# Reading a nanobody interface, mutation by mutation

A phenylalanine near the end of the target chain lies among strands rich in both nonpolar and acidic side chains. The target is a secretion system C-terminal sorting domain-containing protein from Prevotellaceae, and the binder is a nanobody.

Target sequence: MRMPSATQVAADYEDRVVTVGISRYTGNVQVYVYDANGIVVGYTVSSISGSGTVTLDTSNLPQGDYTLCIILDNATYSGEFLI

Starting nanobody: EVQLLESGGGLVQAGDSLRLSCAASGRTSSINAMGWFRQAPGKEREFVAAIRLVRGTTYYADSVKGRFTISRDNAKNTVYLQMNSLKPEDTAIYYCAAYLNILLDGLDDEEGYDYWGQGTQVTVSS

In silico complex, binder last:
Amino acid sequence: MRMPSATQVAADYEDRVVTVGISRYTGNVQVYVYDANGIVVGYTVSSISGSGTVTLDTSNLPQGDYTLCIILDNATYSGEFLI
Amino acid sequence: EVQLLESGGGLVQAGDSLRLSCAASGRTSSINAMGWFRQAPGKEREFVAAIRLVRGTTYYADSVKGRFTISRDNAKNTVYLQMNSLKPEDTAIYYCAAYLNILLDGLDDEEGYDYWGQGTQVTVSS
């Protein structure tokens, strides 16, 4: 019998869209994007049952450094990306 | 799509230095980290070094710490691997790889990298 894996979260940026993929998780997901000054410039919330994808459109954001923050019921993930 | 091109490999003697370059082209704005891996004949590919492109944080395999330095030039979409005090054990094909996941976890794990270069041969004679 294989032991189940923990929640897996991955995120990428392509074609002006941030895509967050989540597996082995049921609950709420909040996604924030902060600019280089720490200002929230993107936000979305969704519900996931088992697995799912959350997207955030960045078409109106200028080139620069950004921080992605993903908040689950039991964990928080973050990373940096360039637009 | 991302293309990676390594250069700078060659034949050197133990104790010598060599600098590898990896130029990225295509959708380079999607890359969040870049790494170097190497594969010696008959061995599995192993992690060498990685760098986060936004913050510049560097990571090294224990076998190369203090001898190798990874650096980046974001304006040229290029990363470098400065290899000093080379040993015969460093002989390998060196591969550049690009990491697109924004959540920068496990940069020493080759399975997390999305795009790979063709490799450049480094041979260190005794």

Every structure and outcome here comes from prediction, with no binding measured. Numbering runs sequentially along each chain, without an antibody scheme.

Initially, the nanobody's CDR1 loop meets target Tyr13, Glu14 and Phe81, CDR2 lies around target Glu80, and CDR3 runs along target Val9 to Asp12. This design is the first running best.

## S30R

Problem: What does S30R do in CDR1?

Solution: It is predicted to improve binding and becomes the running best. Ser30 hydrogen-bonds to the backbone of target Tyr13, whereas Arg30 forms salt bridges with target Asp12 and Glu14. A long, positive side chain probably suits this acidic patch. Binder Ile102 also gains contact with target Tyr13.

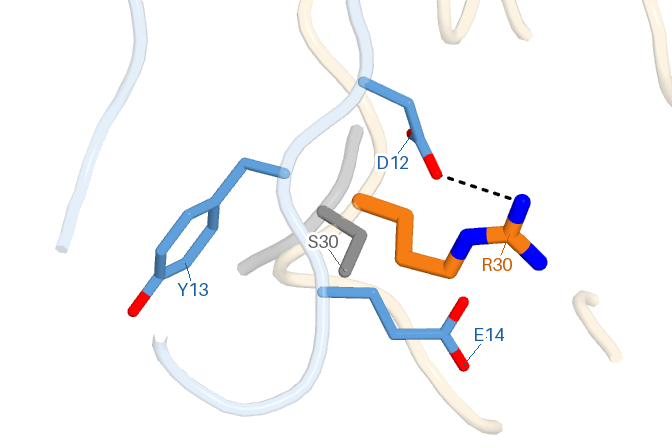
S30R beside target Asp12, Tyr13 and Glu14, with the old side chain gray, the new one orange and target residues blue. Each close-up shows one of several predicted models, with close polar atoms joined by dashes; a bond that most other predictions lack is treated as absent in the text.

## N32A and R55H

Problem: How does the design fare with N32A in CDR1 and R55H in CDR2?

Solution: Computed binding goes down, so both are dropped. Ala32 loses Asn32's faint contact with target Glu80 and Phe81. His55 offers target Glu80 a hydrogen bond where Arg55 made a salt bridge. Losing that charge pair may matter, though CDR3 contacts also shift and neither mutation is tested alone.

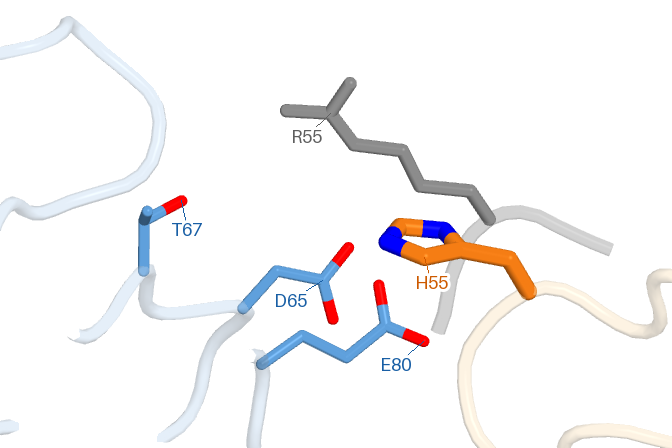
R55H with target Asp65, Thr67 and Glu80.

## S29G, V54S and N101E

Problem: What follows from S29G in CDR1, V54S in CDR2 and N101E in CDR3?

Solution: The calculation favors this variant, and all three carry forward. Val54 packs against target Asp65, Glu80, Phe81 and Leu82; Ser54 keeps the middle two and hydrogen-bonds to Asp65. Binder Arg55 gains target Asp65 and Thr67, while positions 29 and 101 keep their contacts. A small hydroxyl may suit this partly polar spot, but the credit is shared.

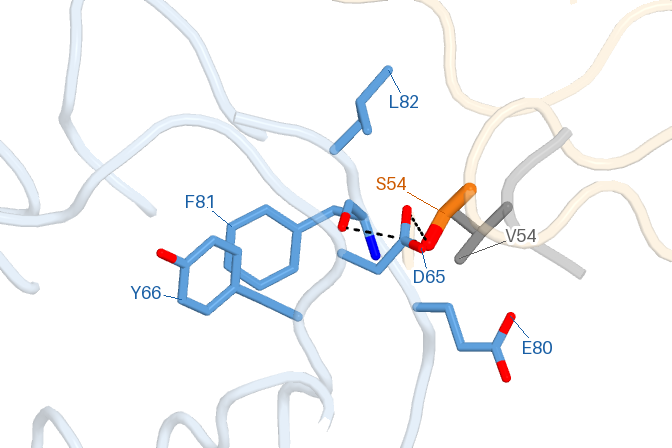
V54S with target Asp65, Glu80, Phe81 and Leu82.

## L100F and G106N

Problem: Do L100F and G106N, both in CDR3, change anything?

Solution: Predicted binding is stronger, and both join the running best. Phe100, like Leu100, only grazes the target, and position 106 has no lasting contact either way. Binder Ser54 gains target Leu82, while binder Arg52 loses its salt bridge to target Glu80. These contacts do not explain the gain.

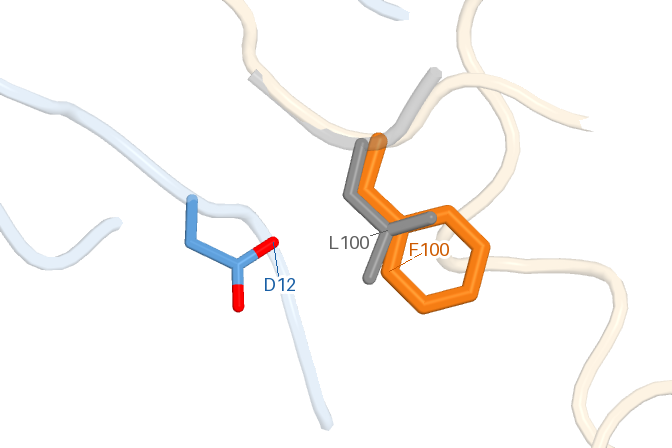
L100F near target Asp12.

## L103G

Problem: What happens with L103G in CDR3?

Solution: It is predicted to impair binding severely and is discarded. Leu103 rests against target Val9, Ala10, Ala11, Ile70, Tyr77 and Ser78; with glycine, no reliable complex emerges. This lone mutation suggests that the largely nonpolar patch needs a side chain to cover it, though glycine may also loosen the loop.

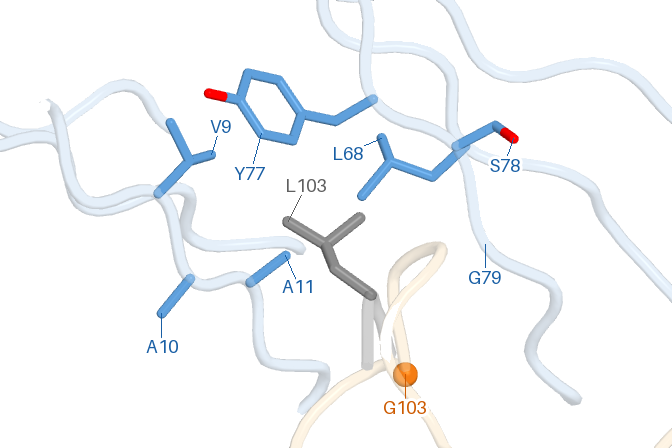
L103G with target Val9, Ala10, Ala11, Tyr77 and Ser78.

## R52K and L104A

Problem: What comes of R52K in CDR2 with L104A in CDR3?

Solution: Computed binding goes up, and both are kept. Arg52 by now only brushes target Glu80, and Lys52 makes no stable contact. Neither Leu104 nor Ala104 engages the target, so the contacts leave the improvement unexplained.

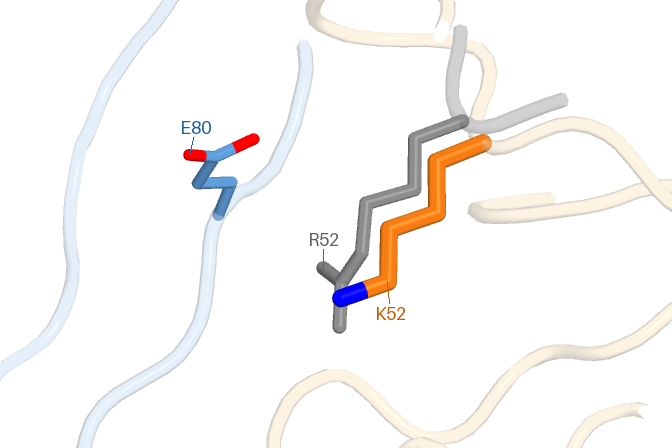
R52K near target Glu80.

## R27E and L103F

Problem: How do R27E in CDR1 and L103F in CDR3 perform?

Solution: They are strongly disfavored by the calculation, and the running best stands. Arg27's salt bridge with target Glu14 gives way to two neighboring negative charges. Phe103 keeps leucine's contacts and adds target Leu68 and Gly79. Repulsion is a plausible cause, but the larger ring may also fit poorly.

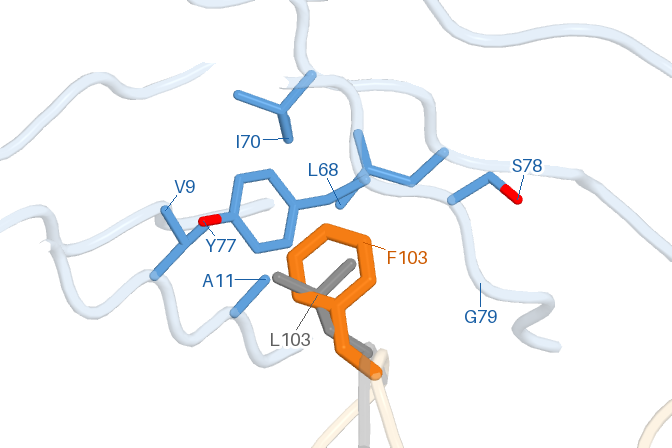
L103F with target Val9, Leu68, Ile70, Tyr77 and Gly79.

## R27Q and R30Q

Problem: What if CDR1 takes R27Q and R30Q?

Solution: Predicted binding is far weaker, and both arginines stay. Arg27 pairs with target Glu14, and Arg30 with target Asp12 and Glu14; the glutamine variant has no dependable pose. Glutamine can hydrogen-bond but is neutral, which suggests that this patch needs positive charge.

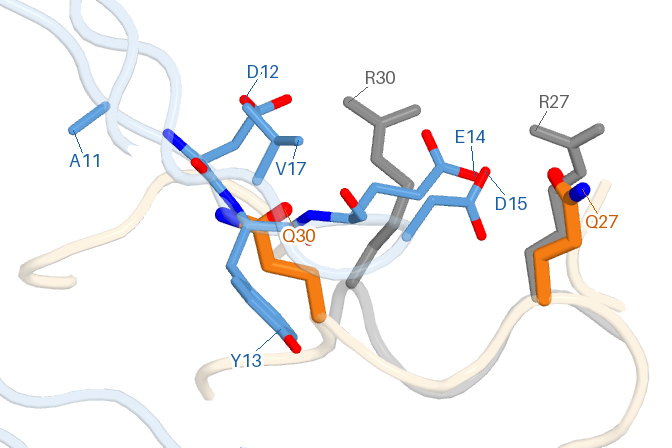
R30Q and R27Q overlaid on the earlier design's pose, with target Asp12, Glu14 and Asp15.

## S54E and L103P

Problem: Where do S54E in CDR2 and L103P in CDR3 lead?

Solution: The pair is expected to hurt badly and is set aside. The nanobody can no longer be placed with confidence. Glutamate could repel target Asp65, serine's hydrogen-bond partner, while proline could bend the loop and forfeit leucine's packing.

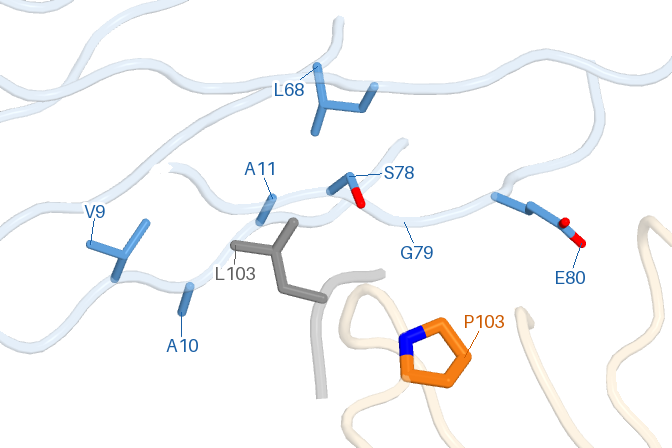
L103P overlaid on the earlier design's pose, with target Val9, Ala10, Ala11 and Ser78.

## E101Y

Problem: What is the effect of E101Y in CDR3?

Solution: Computed binding falls, so Glu101 remains. Glutamate, like the original asparagine, packs against target Ala10 and hydrogen-bonds to the backbone of Ala11. Tyr101 merely skims Ala11, and binder Asn32 loses target Phe81. The ring seems ill suited to this backbone contact.

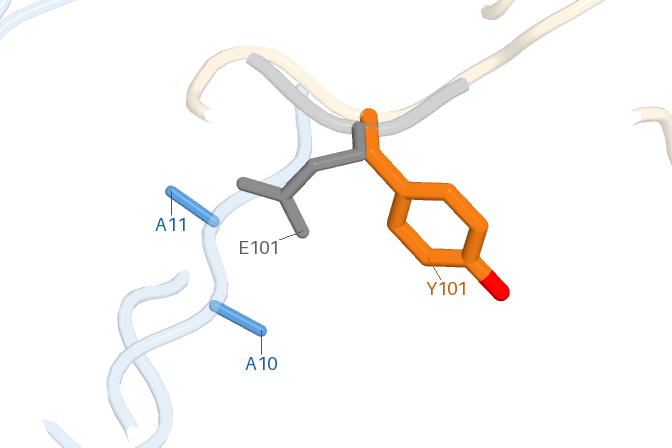
E101Y with target Ala10 and Ala11.

## G29D, N32G and I102R

Problem: How does the interface respond to G29D and N32G in CDR1 with I102R in CDR3?

Solution: Predicted binding drops sharply, and none is kept. No trustworthy pose remains. In the running best, Gly29 hardly meets the target, Asn32 lies against target Phe81, and Ile102 bonds backbone to backbone with target Ala11 while packing against Leu68 and Phe81. Burying arginine there may be costly, though it is not tested alone.

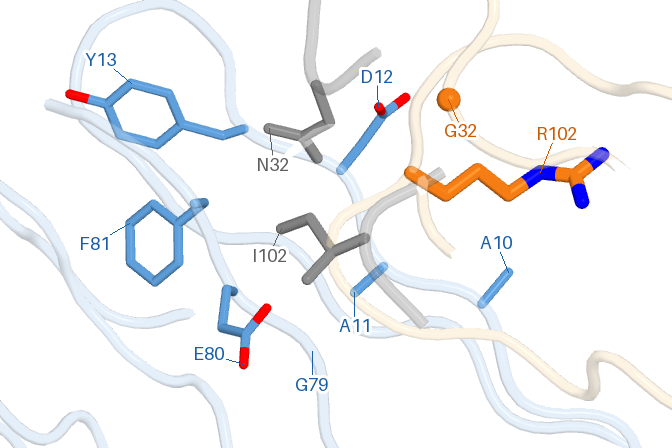
I102R and N32G with target Ala11, Asp12, Glu80 and Phe81.

## G29D and L103I

Problem: What about G29D in CDR1 with L103I in CDR3?

Solution: This variant is predicted to improve binding and becomes the running best. Asp29 exchanges glycine's glancing contacts for a hydrogen bond to the backbone of target Asp15, despite their like charges. Ile103 gives up target Val9 and Ala11 but keeps Ala10, Ile70, Tyr77 and Ser78. The new bond may help while isoleucine preserves the nonpolar cover.

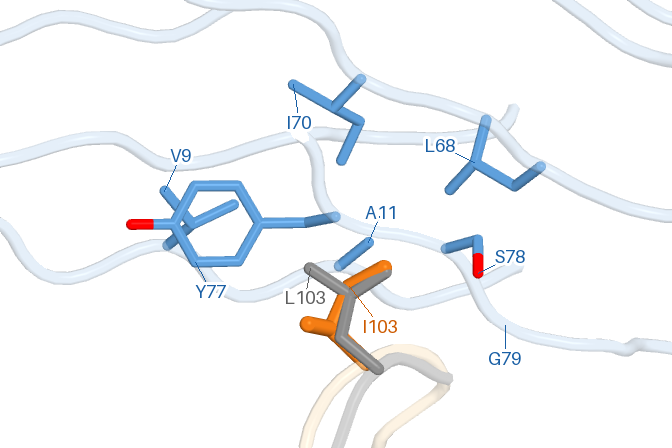
L103I with target Val9, Ala11, Ile70, Tyr77 and Ser78.

## L53V, I102L and I103T

Problem: What results from L53V in CDR2 with I102L and I103T in CDR3?

Solution: The calculation heavily disfavors them, and all are dropped. The pose becomes uncertain. Leu53 only grazes target Leu82, whereas both isoleucines pack extensively, making them likelier causes. Leucine changes the branching at 102, and threonine brings a hydroxyl to the nonpolar patch at 103.

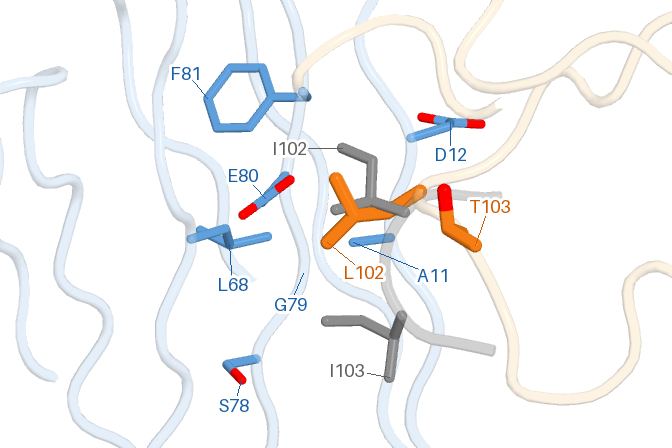
I102L and I103T overlaid on the earlier design's pose, with target Ala11, Leu68, Ser78 and Phe81.

## R27Y and L53M

Problem: How do R27Y in CDR1 and L53M in CDR2 compare with the running best?

Solution: Predicted binding is weaker, and neither carries forward. Arg27 now forms salt bridges with target Glu14 and Asp15, while Tyr27 holds no contact. Met53 brushes target Leu82 just as leucine does, so the lost charge is the likelier explanation.

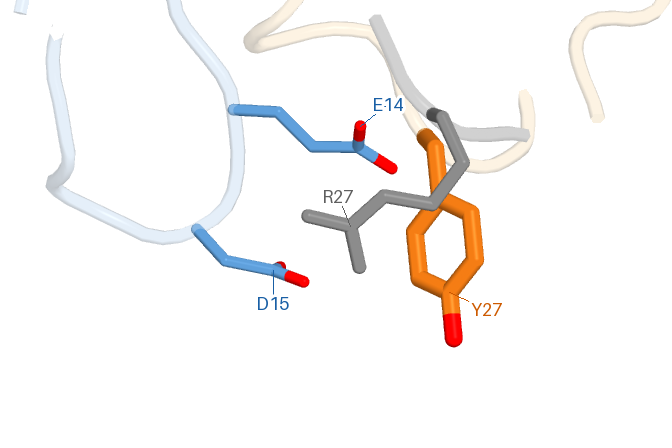
R27Y with target Glu14 and Asp15.

## R30Y, S54F and I103F

Problem: What do R30Y, S54F and I103F, one in each CDR, do together?

Solution: Computed binding goes far down, leaving the running best unchanged. No convincing complex forms. Tyrosine cannot reproduce Arg30's salt bridge with target Glu14, and the phenylalanines may crowd target Glu80 and Phe81 at position 54, or Ile70 and Tyr77 at 103.

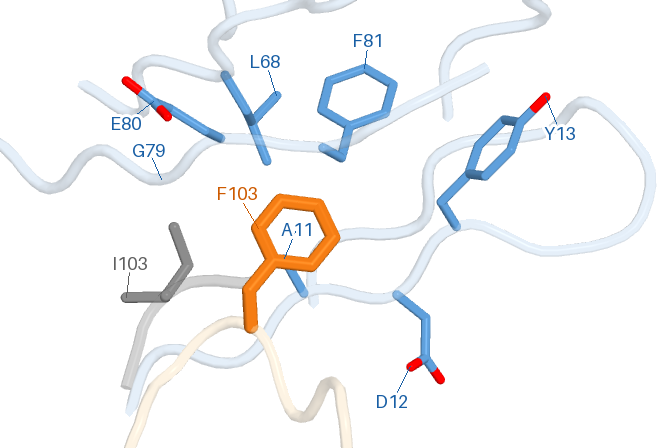
I103F with target Ala11, Leu68, Gly79 and Phe81.

## L53Q and S54Y

Problem: How does CDR2 take L53Q and S54Y?

Solution: They are expected to hurt considerably and are discarded. Gln53 settles more firmly against target Leu82, and Tyr54 touches target Asp65 and Glu80 but loses Phe81. Binder Arg55 loses its packing and salt bridge with target Glu80, perhaps displaced by the neighboring ring.

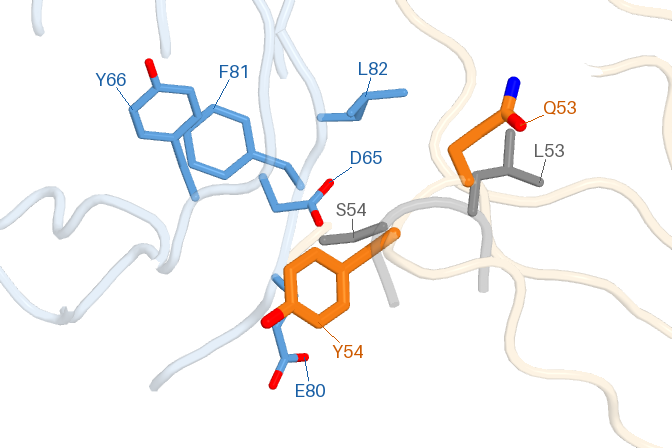
S54Y and L53Q with target Asp65, Glu80, Phe81 and Leu82.

## L53R, R55E and I102L

Problem: What follows from L53R and R55E in CDR2 with I102L in CDR3?

Solution: Predicted binding is much weaker, and all three are dropped. The pose is unreliable. Glu55 would face target Glu80 with a like charge in place of a salt bridge. Arginine at the peripheral position 53, or leucine's altered fit near target Leu68, could also contribute.

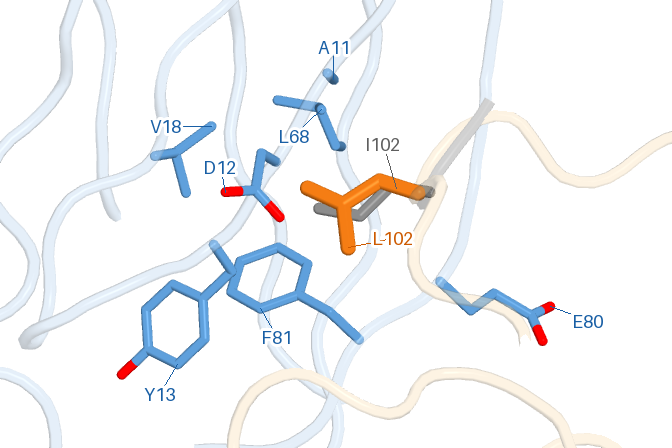
I102L with target Ala11, Asp12, Leu68 and Phe81.

## D29S and S54V

Problem: What happens when D29S in CDR1 and S54V in CDR2 restore the starting residues?

Solution: The pair is predicted to impair binding greatly and is not kept. Ser29 loses the hydrogen bond to target Asp15, and binder Asn32 loses one to the backbone of target Glu80. Val54 adds contact with target Asp65 and Leu82, but this apparently cannot compensate.

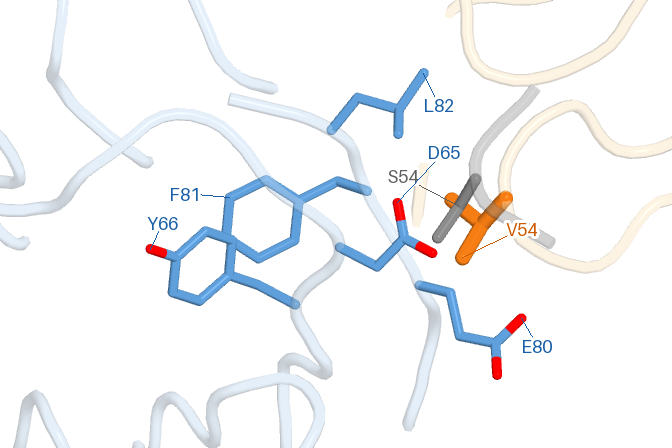
S54V with target Asp65, Glu80, Phe81 and Leu82.

## N32W and S54N

Problem: What is the outcome of N32W in CDR1 with S54N in CDR2?

Solution: Computed binding falls steeply, and the running best stands. No credible pose is found. Asn32 and Ser54 both sit against target Glu80 and Phe81, where larger side chains may lack room, and tryptophan would probably break Asn32's hydrogen bond.

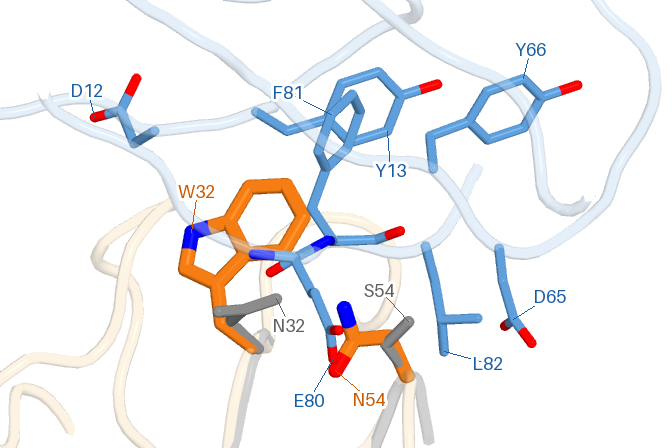
S54N and N32W overlaid on the earlier design's pose, with target Asp65, Glu80 and Phe81.

## What this target wants

The overall best is the variant made by G29D and L103I. Its predicted binding is far stronger than the starting design's, and its interface is modelled with confidence.

Final nanobody: EVQLLESGGGLVQAGDSLRLSCAASGRTDRINAMGWFRQAPGKEREFVAAIKLSRGTTYYADSVKGRFTISRDNAKNTVYLQMNSLKPEDTAIYYCAAYFEIIADNLDDEEGYDYWGQGTQVTVSS

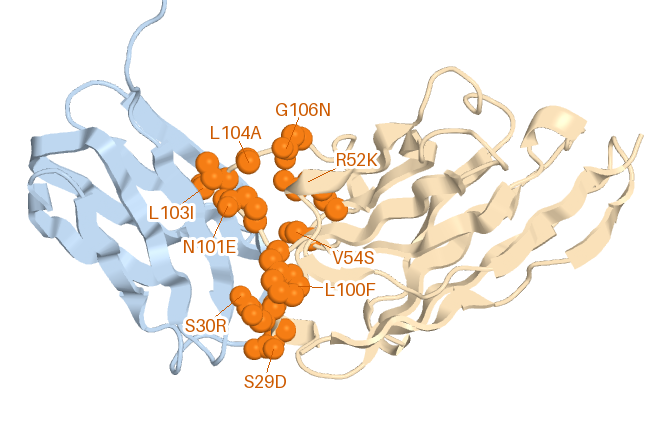
The final complex, with the target pale blue, the binder pale orange and side chains that differ from the start as orange spheres.

The predictions favor a nonpolar CDR3 center. Binder Ile102 pairs with the backbone of target Ala11 and packs against Leu68 and Phe81, while isoleucine or leucine at 103 covers target Ile70 and Tyr77. Beside them, glutamate or asparagine at 101 hydrogen-bonds to the target backbone.

Around this center, they favor arginines at binder positions 27 and 30 for target Glu14 and its acidic neighbors, and at 55 for target Glu80. Compact polar residues complete the interface: Asp29 by target Asp15, and Asn32 and Ser54 by target Glu80 and Phe81.

The calculations argue against glycine at 103 and tyrosine at 101. With less certainty, since these mutations come in combinations, they also disfavor neutralizing or reversing the arginines, replacing Ile102, and putting aromatic rings at 32, 54 or 103.